# Mutating a minibinder against a TIGR01244 family phosphatase

The target was a TIGR01244 family phosphatase from Alphaproteobacteria.

Target sequence: MSTPVRITDRLSVSTQPSLGEIGSLPKAGFTTLINNRPDGEDAAQPGTAAEAKAAEAAGLAYRHIPVTGPTITADAIHAFGTAIETAPGPVLAHCKGGTRSLTLYVLHEVLSGRMTPEEVVPFGERHGFDLRGALVWLARHAG

Starting binder sequence: SSPRERMLNAILVTLAIPGMALRKALKESQRRRRERGEITEEQEDTGPSPDEKAAKRGLEIVDELLEAVQEAQGYDVDKDLNQ

Computed backbone of the complex, before any changes:
């Protein structure tokens, strides 16, 4: 797992954690783990069932909101935003590389009127991410 | 970022804004027609107004331009998002 990248006071994003790393997340101050990675994407990935078990054993709230670029929906964006807003404390969201998790965040911010399309790519660059895929999604699906 | 990357980013922003606006307008027009009882959700594409037809054509153009820009720039959004 990469060092979590802090996005807001309530949200950090990362690459795929191991089950052991999930167990250590409360020591880092996280209350909630969101998994944006579909099961079966890579043979070595833990899968949501194993992640949920590790998170629950550690006392983390756990959500599985799986997406790929083609499968992002308005419902998934809303579920992601709601999960962060209703979490009892800091949230870690992950996929394989962190980009899908951050894409869901910025799409939620744009659809909510808190971020403009012009701000998206510069925002991503400041955090070390390529968010051009968010602009493609907005052009094709937003509204 | 490079001049090419800045151009791609500007093009994507330039396409995202009209795509969002056209889709919002289409959904609002269809919502108003449903409230007046002129269509149901199953029939929302039957008998669209001239403005709705223009909005749908605009969205098709946006989609075609997005595909062309991604191909010309060697950018595959689905591949990049899965990293």
């Amino acid at each position: 797992m990469s060092t979590p990248v802090r996005i807001t006071d309530r949200l950090s994003v990362s690459t795929q954690p191991s089950l052991g790393e999930i167990g250590s997340l409360p020591k880092a101050g996280f209350t909630t783990l969101i998994n944006n990675r579909p099961d079966g994407e890579d043979a070595a990935q833990p899968g949501t069932a194993a992640e949920a078990k590790a998170a629950e054993a550690a006392g983390l709230a756990y959500r599985h909101i799986p997406v790929t670029g083609p499968t992002i929906t308005a419902d998934a964006i809303h579920a992601f935003g709601t999960a962060i807003e209703t979490a009892p404390g800091p949230v870690l969201a992950h996929c394989k590389g962190g980009t899908r998790s951050l894409t869901l965040y910025v799409l939620h911010e744009v659809l909510s009127g808190r971020m403009t399309p012009e701000e998206v790519v510069p925002f991503g660059e400041r955090h070390g991410f390529d968010l051009r895929g968010a602009l493609v999604w907005l052009a094709r699906h937003a509204g | 970022s490079s001049p090419r990357e800045r151009m791609l980013n500007a093009i994507l922003v330039t396409l995202a804004i009209p795509g969002m606006a056209l889709r919002k307008a289409l959904k609002e027009s269809q919502r108003r027609r449903r409230e007046r009882g002129e269509i149901t959700e199953e029939q929302e594409d039957t008998g669209p107004s001239p403005d709705e037809k223009a909005a749908k054509r605009g969205l098709e153009i946006v989609d075609e331009l997005l595909e062309a820009v991604q191909e010309a720039q060697g950018y595959d959004v689905d591949k990049d998002l899965n990293q």

All structures and binding outcomes here are computed predictions, with no experimental measurements behind them.

## 1. Q70M+L81A

The prediction for Q70M+L81A was a large gain in binding over the starting design. In binder helix 3, Q70 had only grazed target V136 and R140, whereas M70 packed against V136, a natural partner for a nonpolar side chain. In helix 4, L81 had rested on target G69 and T103 and hydrogen-bonded to R100 through its backbone. A81 only brushed G69 and R100, and the backbone bond passed to binder N82.

Binder V77 and D78 lost their packing on target G133 and P70, respectively, while binder D80 was no longer near the like-charged target D130. Better packing and less repulsion may both have helped, but neither mutation was tested alone. This mutant became the working design.

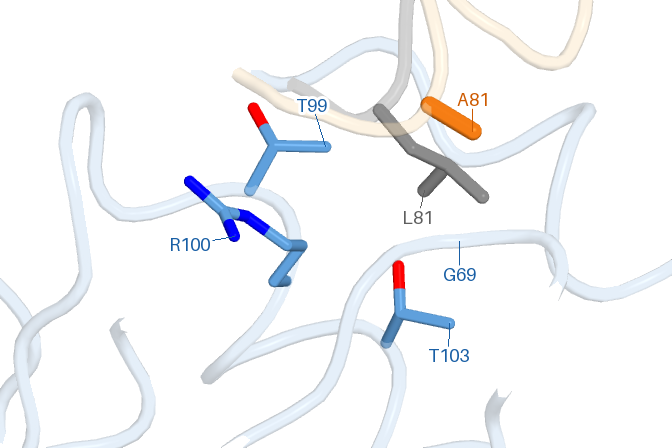
L81A near target G69, T99, R100 and T103, with the old side chain in gray, the new one in orange and target residues in blue. Here and below, any dashes link polar atoms that lie close in one sampled model; the text counts only contacts that most of the models share.

## 2. L12V

With L12V introduced, predicted affinity fell sharply. L12, in binder helix 1, had lain against both target R132 and L135, while the shorter valine reached only L135. An arginine's aliphatic stem offers useful packing surface, and leucine's extra length was probably needed to cover it. L12 was kept.

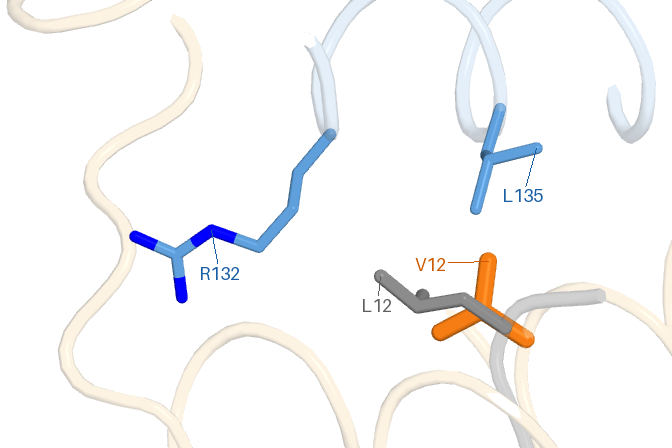
L12V beside target R132 and L135.

## 3. M20V

M20V was expected to reduce affinity greatly. M20 had extended from binder helix 1 onto target L138 and A142, and the valine mutant could not be placed reliably on the target. Its contacts were therefore unknown, but a short, branched side chain plausibly could not span the patch that flexible methionine had covered. The mutation was dropped.

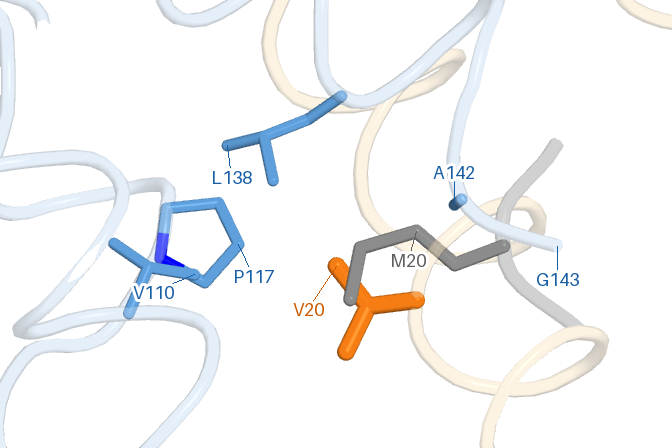
M20V among target V110, P117, L138, A142 and G143.

## 4. R23N

Given R23N, the binder was predicted to bind much worse. From binder helix 1, R23 had hydrogen-bonded to the backbone of target A139, R140 and A142 and packed along R140 through G143. The end of a helix exposes carbonyl oxygens, which suit a hydrogen-bond donor like arginine. Asparagine can also donate, but perhaps lacked the reach or packing surface. No dependable complex emerged, and R23 stayed.

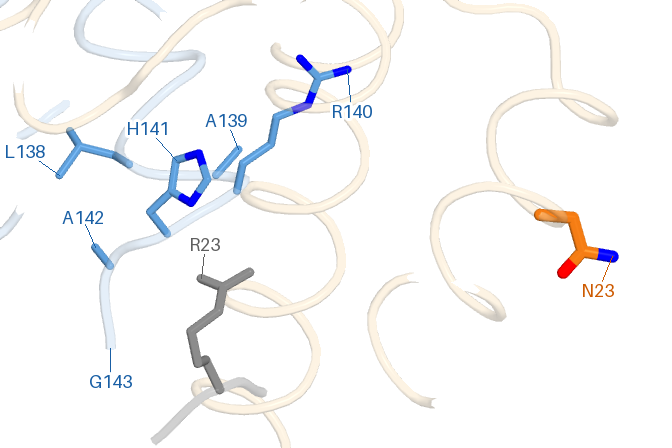
R23N, laid onto the earlier design's pose, with target L138 through G143.

## 5. V77A

The call for V77A was that binding went down. V77, in binder helix 4, had made only light contact with target P70, V136 and R140, and alanine made none that persisted. Binder N82 also lost its packing on target T68 and its hydrogen bond to the G69 backbone. The valine may have helped seat the helix by filling space between these parts of the target, and it was retained.

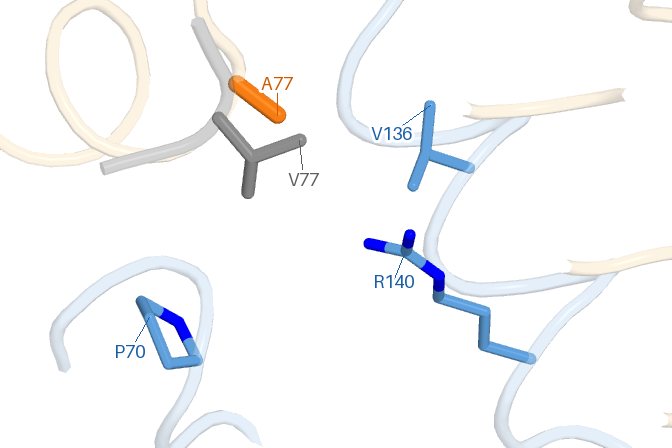
V77A near target P70, V136 and R140.

## 6. M20Y

With M20Y in place, modelled affinity fell. Tyrosine kept methionine's contacts with target L138 and A142, added L111 and G143, and formed a backbone-to-backbone hydrogen bond with L138. Its neighbors paid for this: binder V13 left target L135, binder A16 shifted from A139 to L135, and binder R23 lost its bond to A142. The rigid ring seemed to enlarge its own footprint by disturbing the fit of helix 1. The working design kept M20.

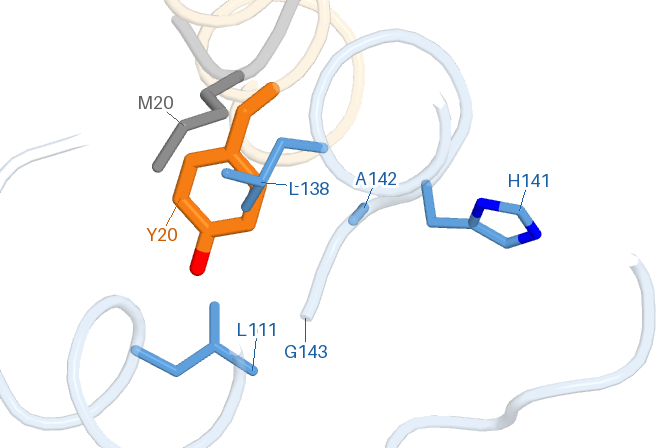
M20Y among target L111, L138, H141, A142 and G143.

## 7. Y75L

Under Y75L, affinity was expected to stay about the same. Y75, in the binder loop before helix 4, had packed on target R132 and G133 and hydrogen-bonded to the G133 backbone. Leucine kept only the R132 packing, suggesting that the hydrogen bond was dispensable or compensated.

The binder's tail rearranged too. D78 regained target P70, A81 made a backbone bond to target R100, D80 approached target D130 again, and N82 let go of target T68 and G69. With no net benefit, the mutation was not adopted.

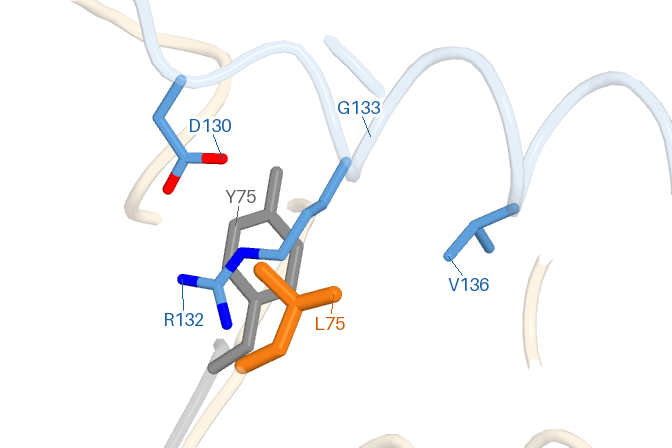
Y75L near target D130, R132, G133 and V136.

## 8. K24Y

A binder carrying K24Y was predicted to bind the target worse. Both lysine and tyrosine at this helix 1 position packed on target G143, so the contacts did not explain the loss. G143 ends the target chain as modelled, and a positive side chain may have suited its terminal carboxylate better than a neutral ring. K24 remained.

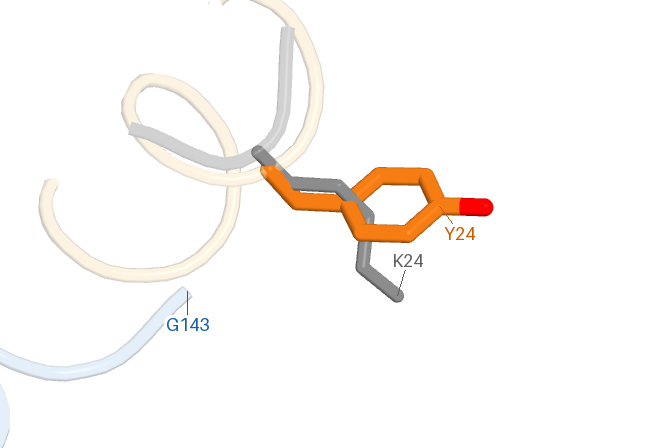
K24Y beside target G143.

## 9. N82D

For N82D, the forecast was essentially flat binding. In binder helix 4, aspartate preserved asparagine's packing on target T68, its bond to the G69 backbone and its own backbone bond to R100. It also packed against R100 and formed a salt bridge with it. The cost of drawing charged groups out of water may have cancelled that attraction. The working design was unchanged.

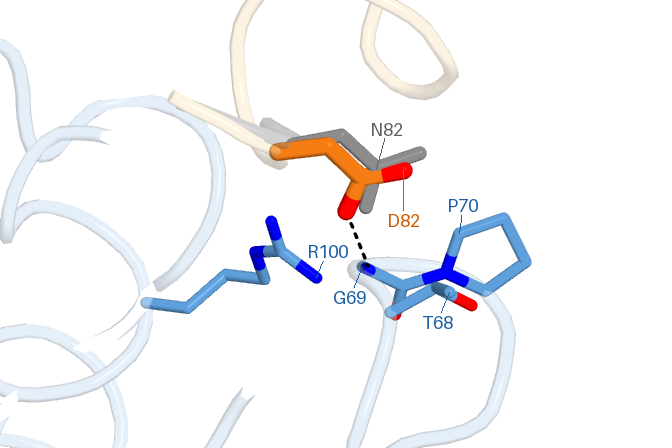
N82D with target T68, G69, P70 and R100.

## 10. R23L

Once R23L was introduced, computed affinity dropped steeply, and the binder had no trustworthy placement. Leucine offers nonpolar surface, but its side chain cannot replace the hydrogen bonds R23 had made to the backbone of target A139, R140 and A142. Together with R23N, this suggested that the site needed a donor of suitable size and shape. R23L was discarded.

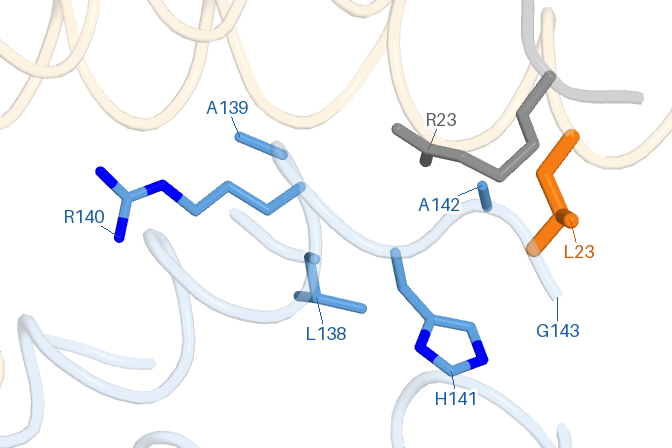
R23L with target L138 through G143.

## 11. A16K

In the case of A16K, a large decrease in affinity was predicted. Binder A16 had sat against target A139, between the packing residues L12 and M20 on helix 1. The lysine mutant gave no reliable bound structure. A long, charged side chain probably had neither room nor a charge partner on this close-fitting, nonpolar surface. A16 was kept.

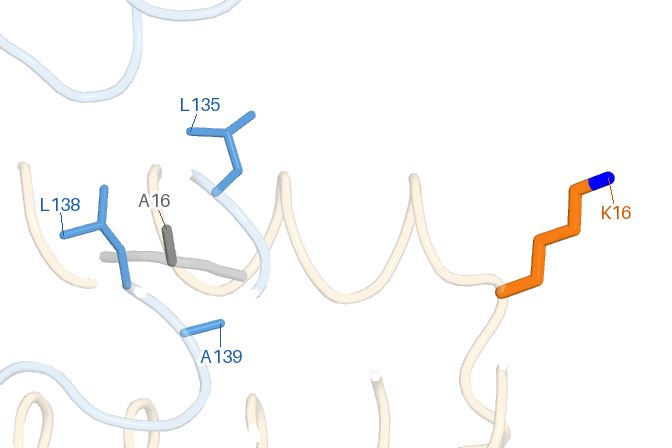
A16K, laid onto the earlier design's pose, near target L135, L138 and A139.

## 12. L15F+R23K

Given L15F+R23K, the binder was expected to bind far worse. Binder L15 had only skimmed target A139, whereas R23 had gripped the target from A139 to G143, and the mutant's position was too uncertain to assign new contacts. Lysine keeps the charge but lacks arginine's flat, multidirectional donor group, and phenylalanine could have crowded the interface edge. Either might have been responsible, and neither was carried forward.

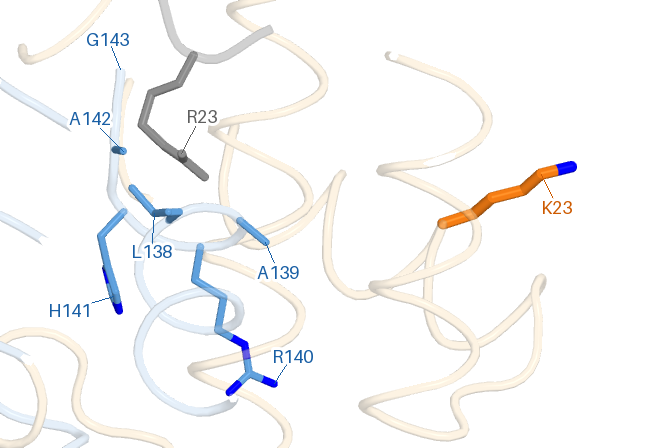
R23K, laid onto the earlier design's pose, with target L138 through G143.

## 13. P18V

The prediction for P18V was that binding went up substantially. Neither residue at this binder position made lasting contact with the target, and the only addition was binder A16 packing on target L135. Proline lacks the backbone NH that a helix needs for regular hydrogen bonding, so replacing it may have steadied helix 1, which carried much of the interface. This mutant became the working design.

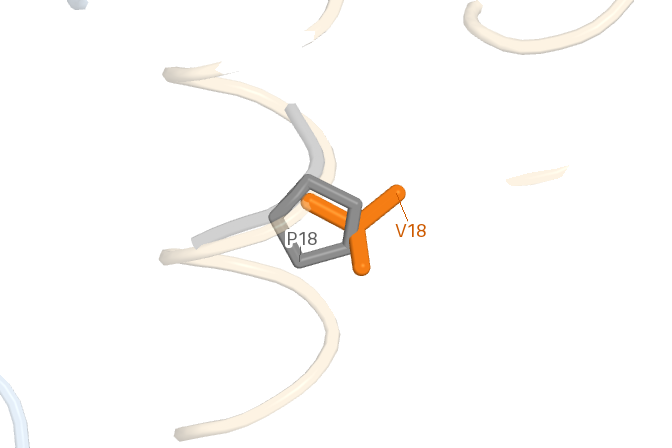
P18V, with no target residue close enough to be drawn.

## 14. M20I+K27E

With M20I+K27E introduced, predicted affinity declined. I20 still packed on target L138 and A142, but E27, further along binder helix 1, lost lysine's packing and backbone hydrogen bond at target G143. Binder V13 and A16 lost target L135 and A139, respectively, and binder R23 lost its bond to A139. New tail contacts, from binder A81 to target T68 and binder Q83 to target G98, evidently did not compensate.

Glutamate could have been repelled by the target's terminal carboxylate, or isoleucine could have fitted less well than methionine. The pair did not separate these possibilities and was set aside.

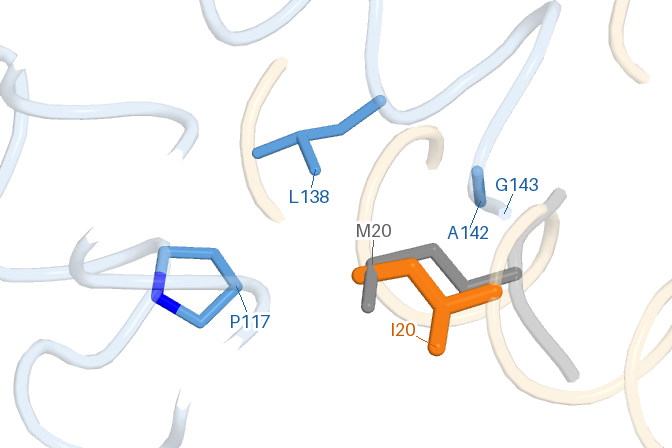
M20I among target P117, L138, A142 and G143.

## 15. G47M

G47M was expected to increase affinity. The position lay in a binder loop, where neither glycine nor methionine steadily touched the target. Binder V77 gained packing on target P70 while binder A16 lost it on target A139, an exchange that did not clearly account for the gain. Replacing glycine may have restricted the loop's flexibility. The mutation joined the working design.

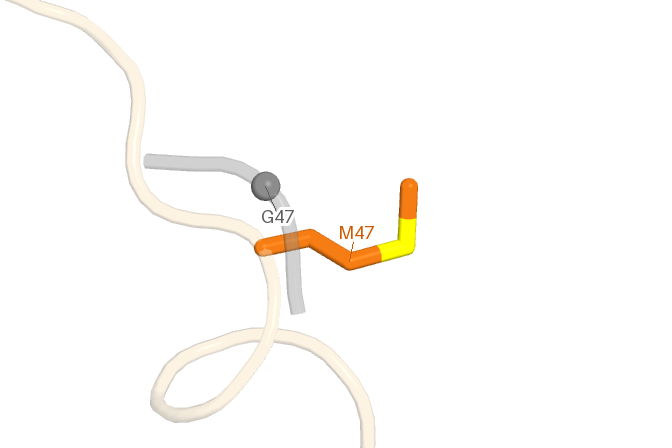
G47M, with no target residue near enough to be shown.

## 16. V13A+R23H

With V13A+R23H, the binder was predicted to bind about as well as before. Binder A13 kept valine's contacts with target P117 and E118 but lost L135. H23 hydrogen-bonded to the backbone of target R140 and H141 and packed on R140 through A142. Binder N9 gained target V121, binder M20 traded A142 for V110, and binder K24 and K27 lost their packing and hydrogen bond, respectively, at target G143. Binder D80 again neared target D130.

Arginine was thus replaceable, at least alongside V13A. Histidine, which is also flat and can donate hydrogen bonds, may have supplied the mix of bonding and packing that the other replacements lacked. The pair was not adopted.

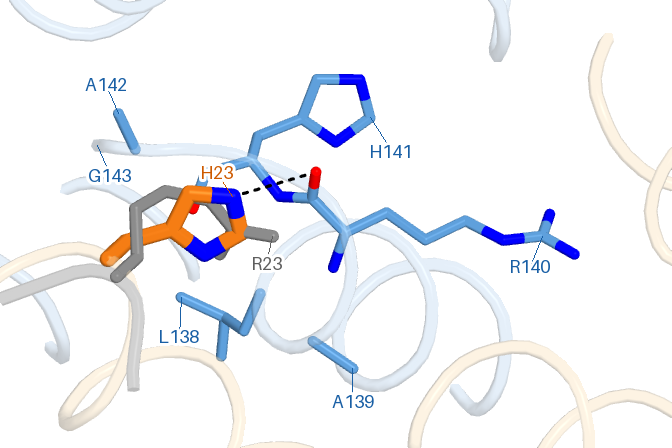
R23H with target L138 through G143.

## 17. L15A

The call for L15A was little change in binding. Like leucine, alanine at this helix 1 position only grazed target A139, so the larger side chain apparently contributed little. Binder Q83 gained a backbone bond with target G98, and binder V77 lost its packing on target P70. The working design retained L15.

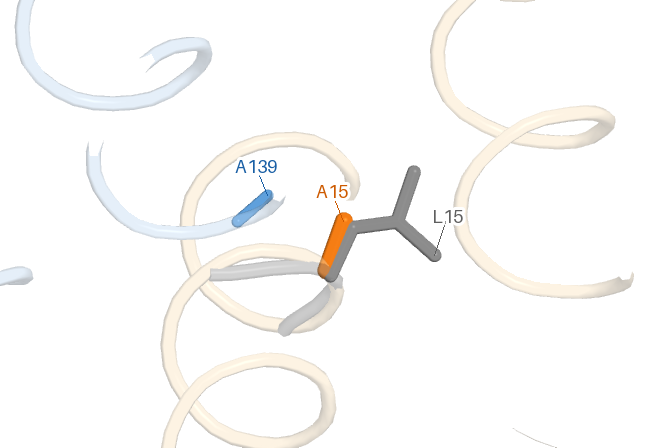
L15A beside target A139.

## 18. G19D+V62T

After G19D+V62T, modelled affinity fell sharply. G19, in binder helix 1, had lain lightly against target A139 and A142, while D19 pressed on L138 and A139. In helix 3, T62 brushed target A139 just as valine had. Binder R23 lost its bonds to target A139 and A142 and its packing on R140. Binder A16 gained target L138, and binder A81 bonded to target R100, but binder D80 came close to target D130.

A carboxylate against nonpolar residues, disrupting the neighboring arginine, was a plausible cause, although V62T could also have contributed. Both mutations were dropped.

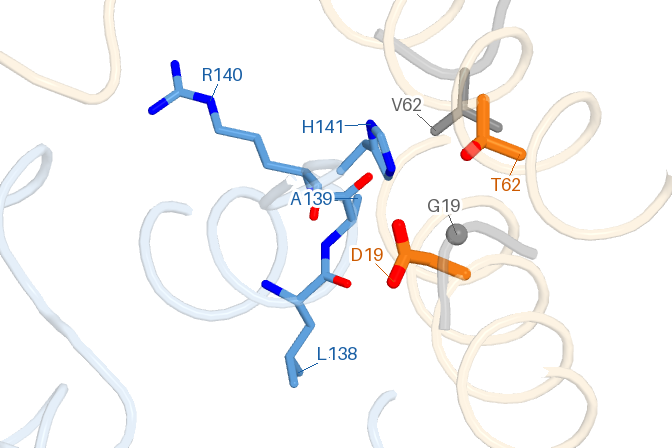
G19D+V62T near target L138, A139, R140 and H141.

## 19. N9G

Under N9G, affinity was expected to hold roughly steady. N9, early in binder helix 1, had made glancing contact with target V121, R132 and L135, and glycine kept none of it consistently. Binder V13 also lost its packing on target P117 and L135, and binder Q73 lost target R132. These contacts appeared to be peripheral. The mutation was not kept.

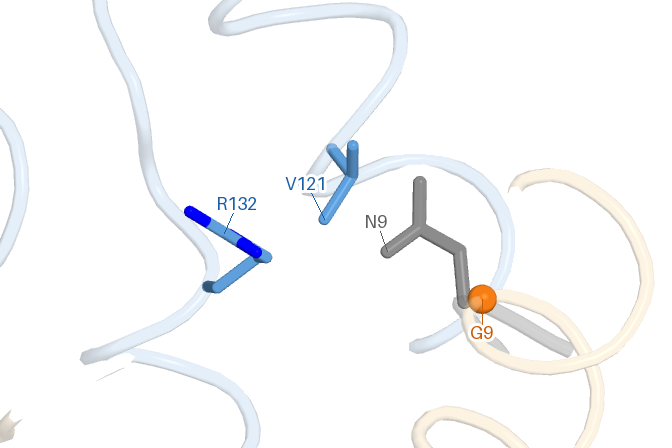
N9G near target V121 and R132.

## The final design

The best design carried P18V+G47M+Q70M+L81A. It was predicted to bind far better than the starting design, with a confidently modelled interface.

Final binder sequence: SSPRERMLNAILVTLAIVGMALRKALKESQRRRRERGEITEEQEDTMPSPDEKAAKRGLEIVDELLEAVMEAQGYDVDKDANQ

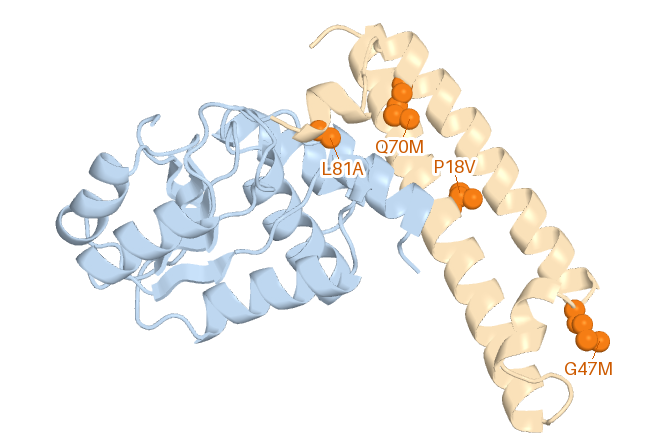
The whole final complex, with the target in pale blue, the binder in pale orange and side chains that differ from the start as orange spheres.

## What the predictions favor on this target

The predictions favored a close fit along the target's C-terminal stretch, from R132 to G143. On binder helix 1, that meant a leucine-length nonpolar side chain at 12 for target R132 and L135, and flexible methionine at 20 for L138 and A142. Position 23 called for a flat hydrogen-bond donor facing the target backbone: arginine, or histidine when paired with V13A. Lysines were best left at 24 and 27 near target G143, although 27 was never changed alone.

On binder helix 3, L66 and M70 covered target V136, while D63 and E67 formed salt bridges with target R140. Of these, only position 70 was varied, and its gain came together with L81A. Binder V77 was worth keeping against target P70 and V136. Binder positions 9, 15, 75 and 82 each tolerated a substitution, and an added salt bridge at 82 brought no predicted benefit.

The results argued against shortening binder L12 or V77, putting valine or tyrosine at 20, or putting asparagine or leucine at 23. Large or charged side chains were also disfavored at 16 and, less certainly, at 19, where small residues let helix 1 lie close to the target. Finally, the predictions rewarded replacing a mid-helix proline and a loop glycine that had no steady target contact, which suggests that the binder's own conformation deserves as much attention as its contacts.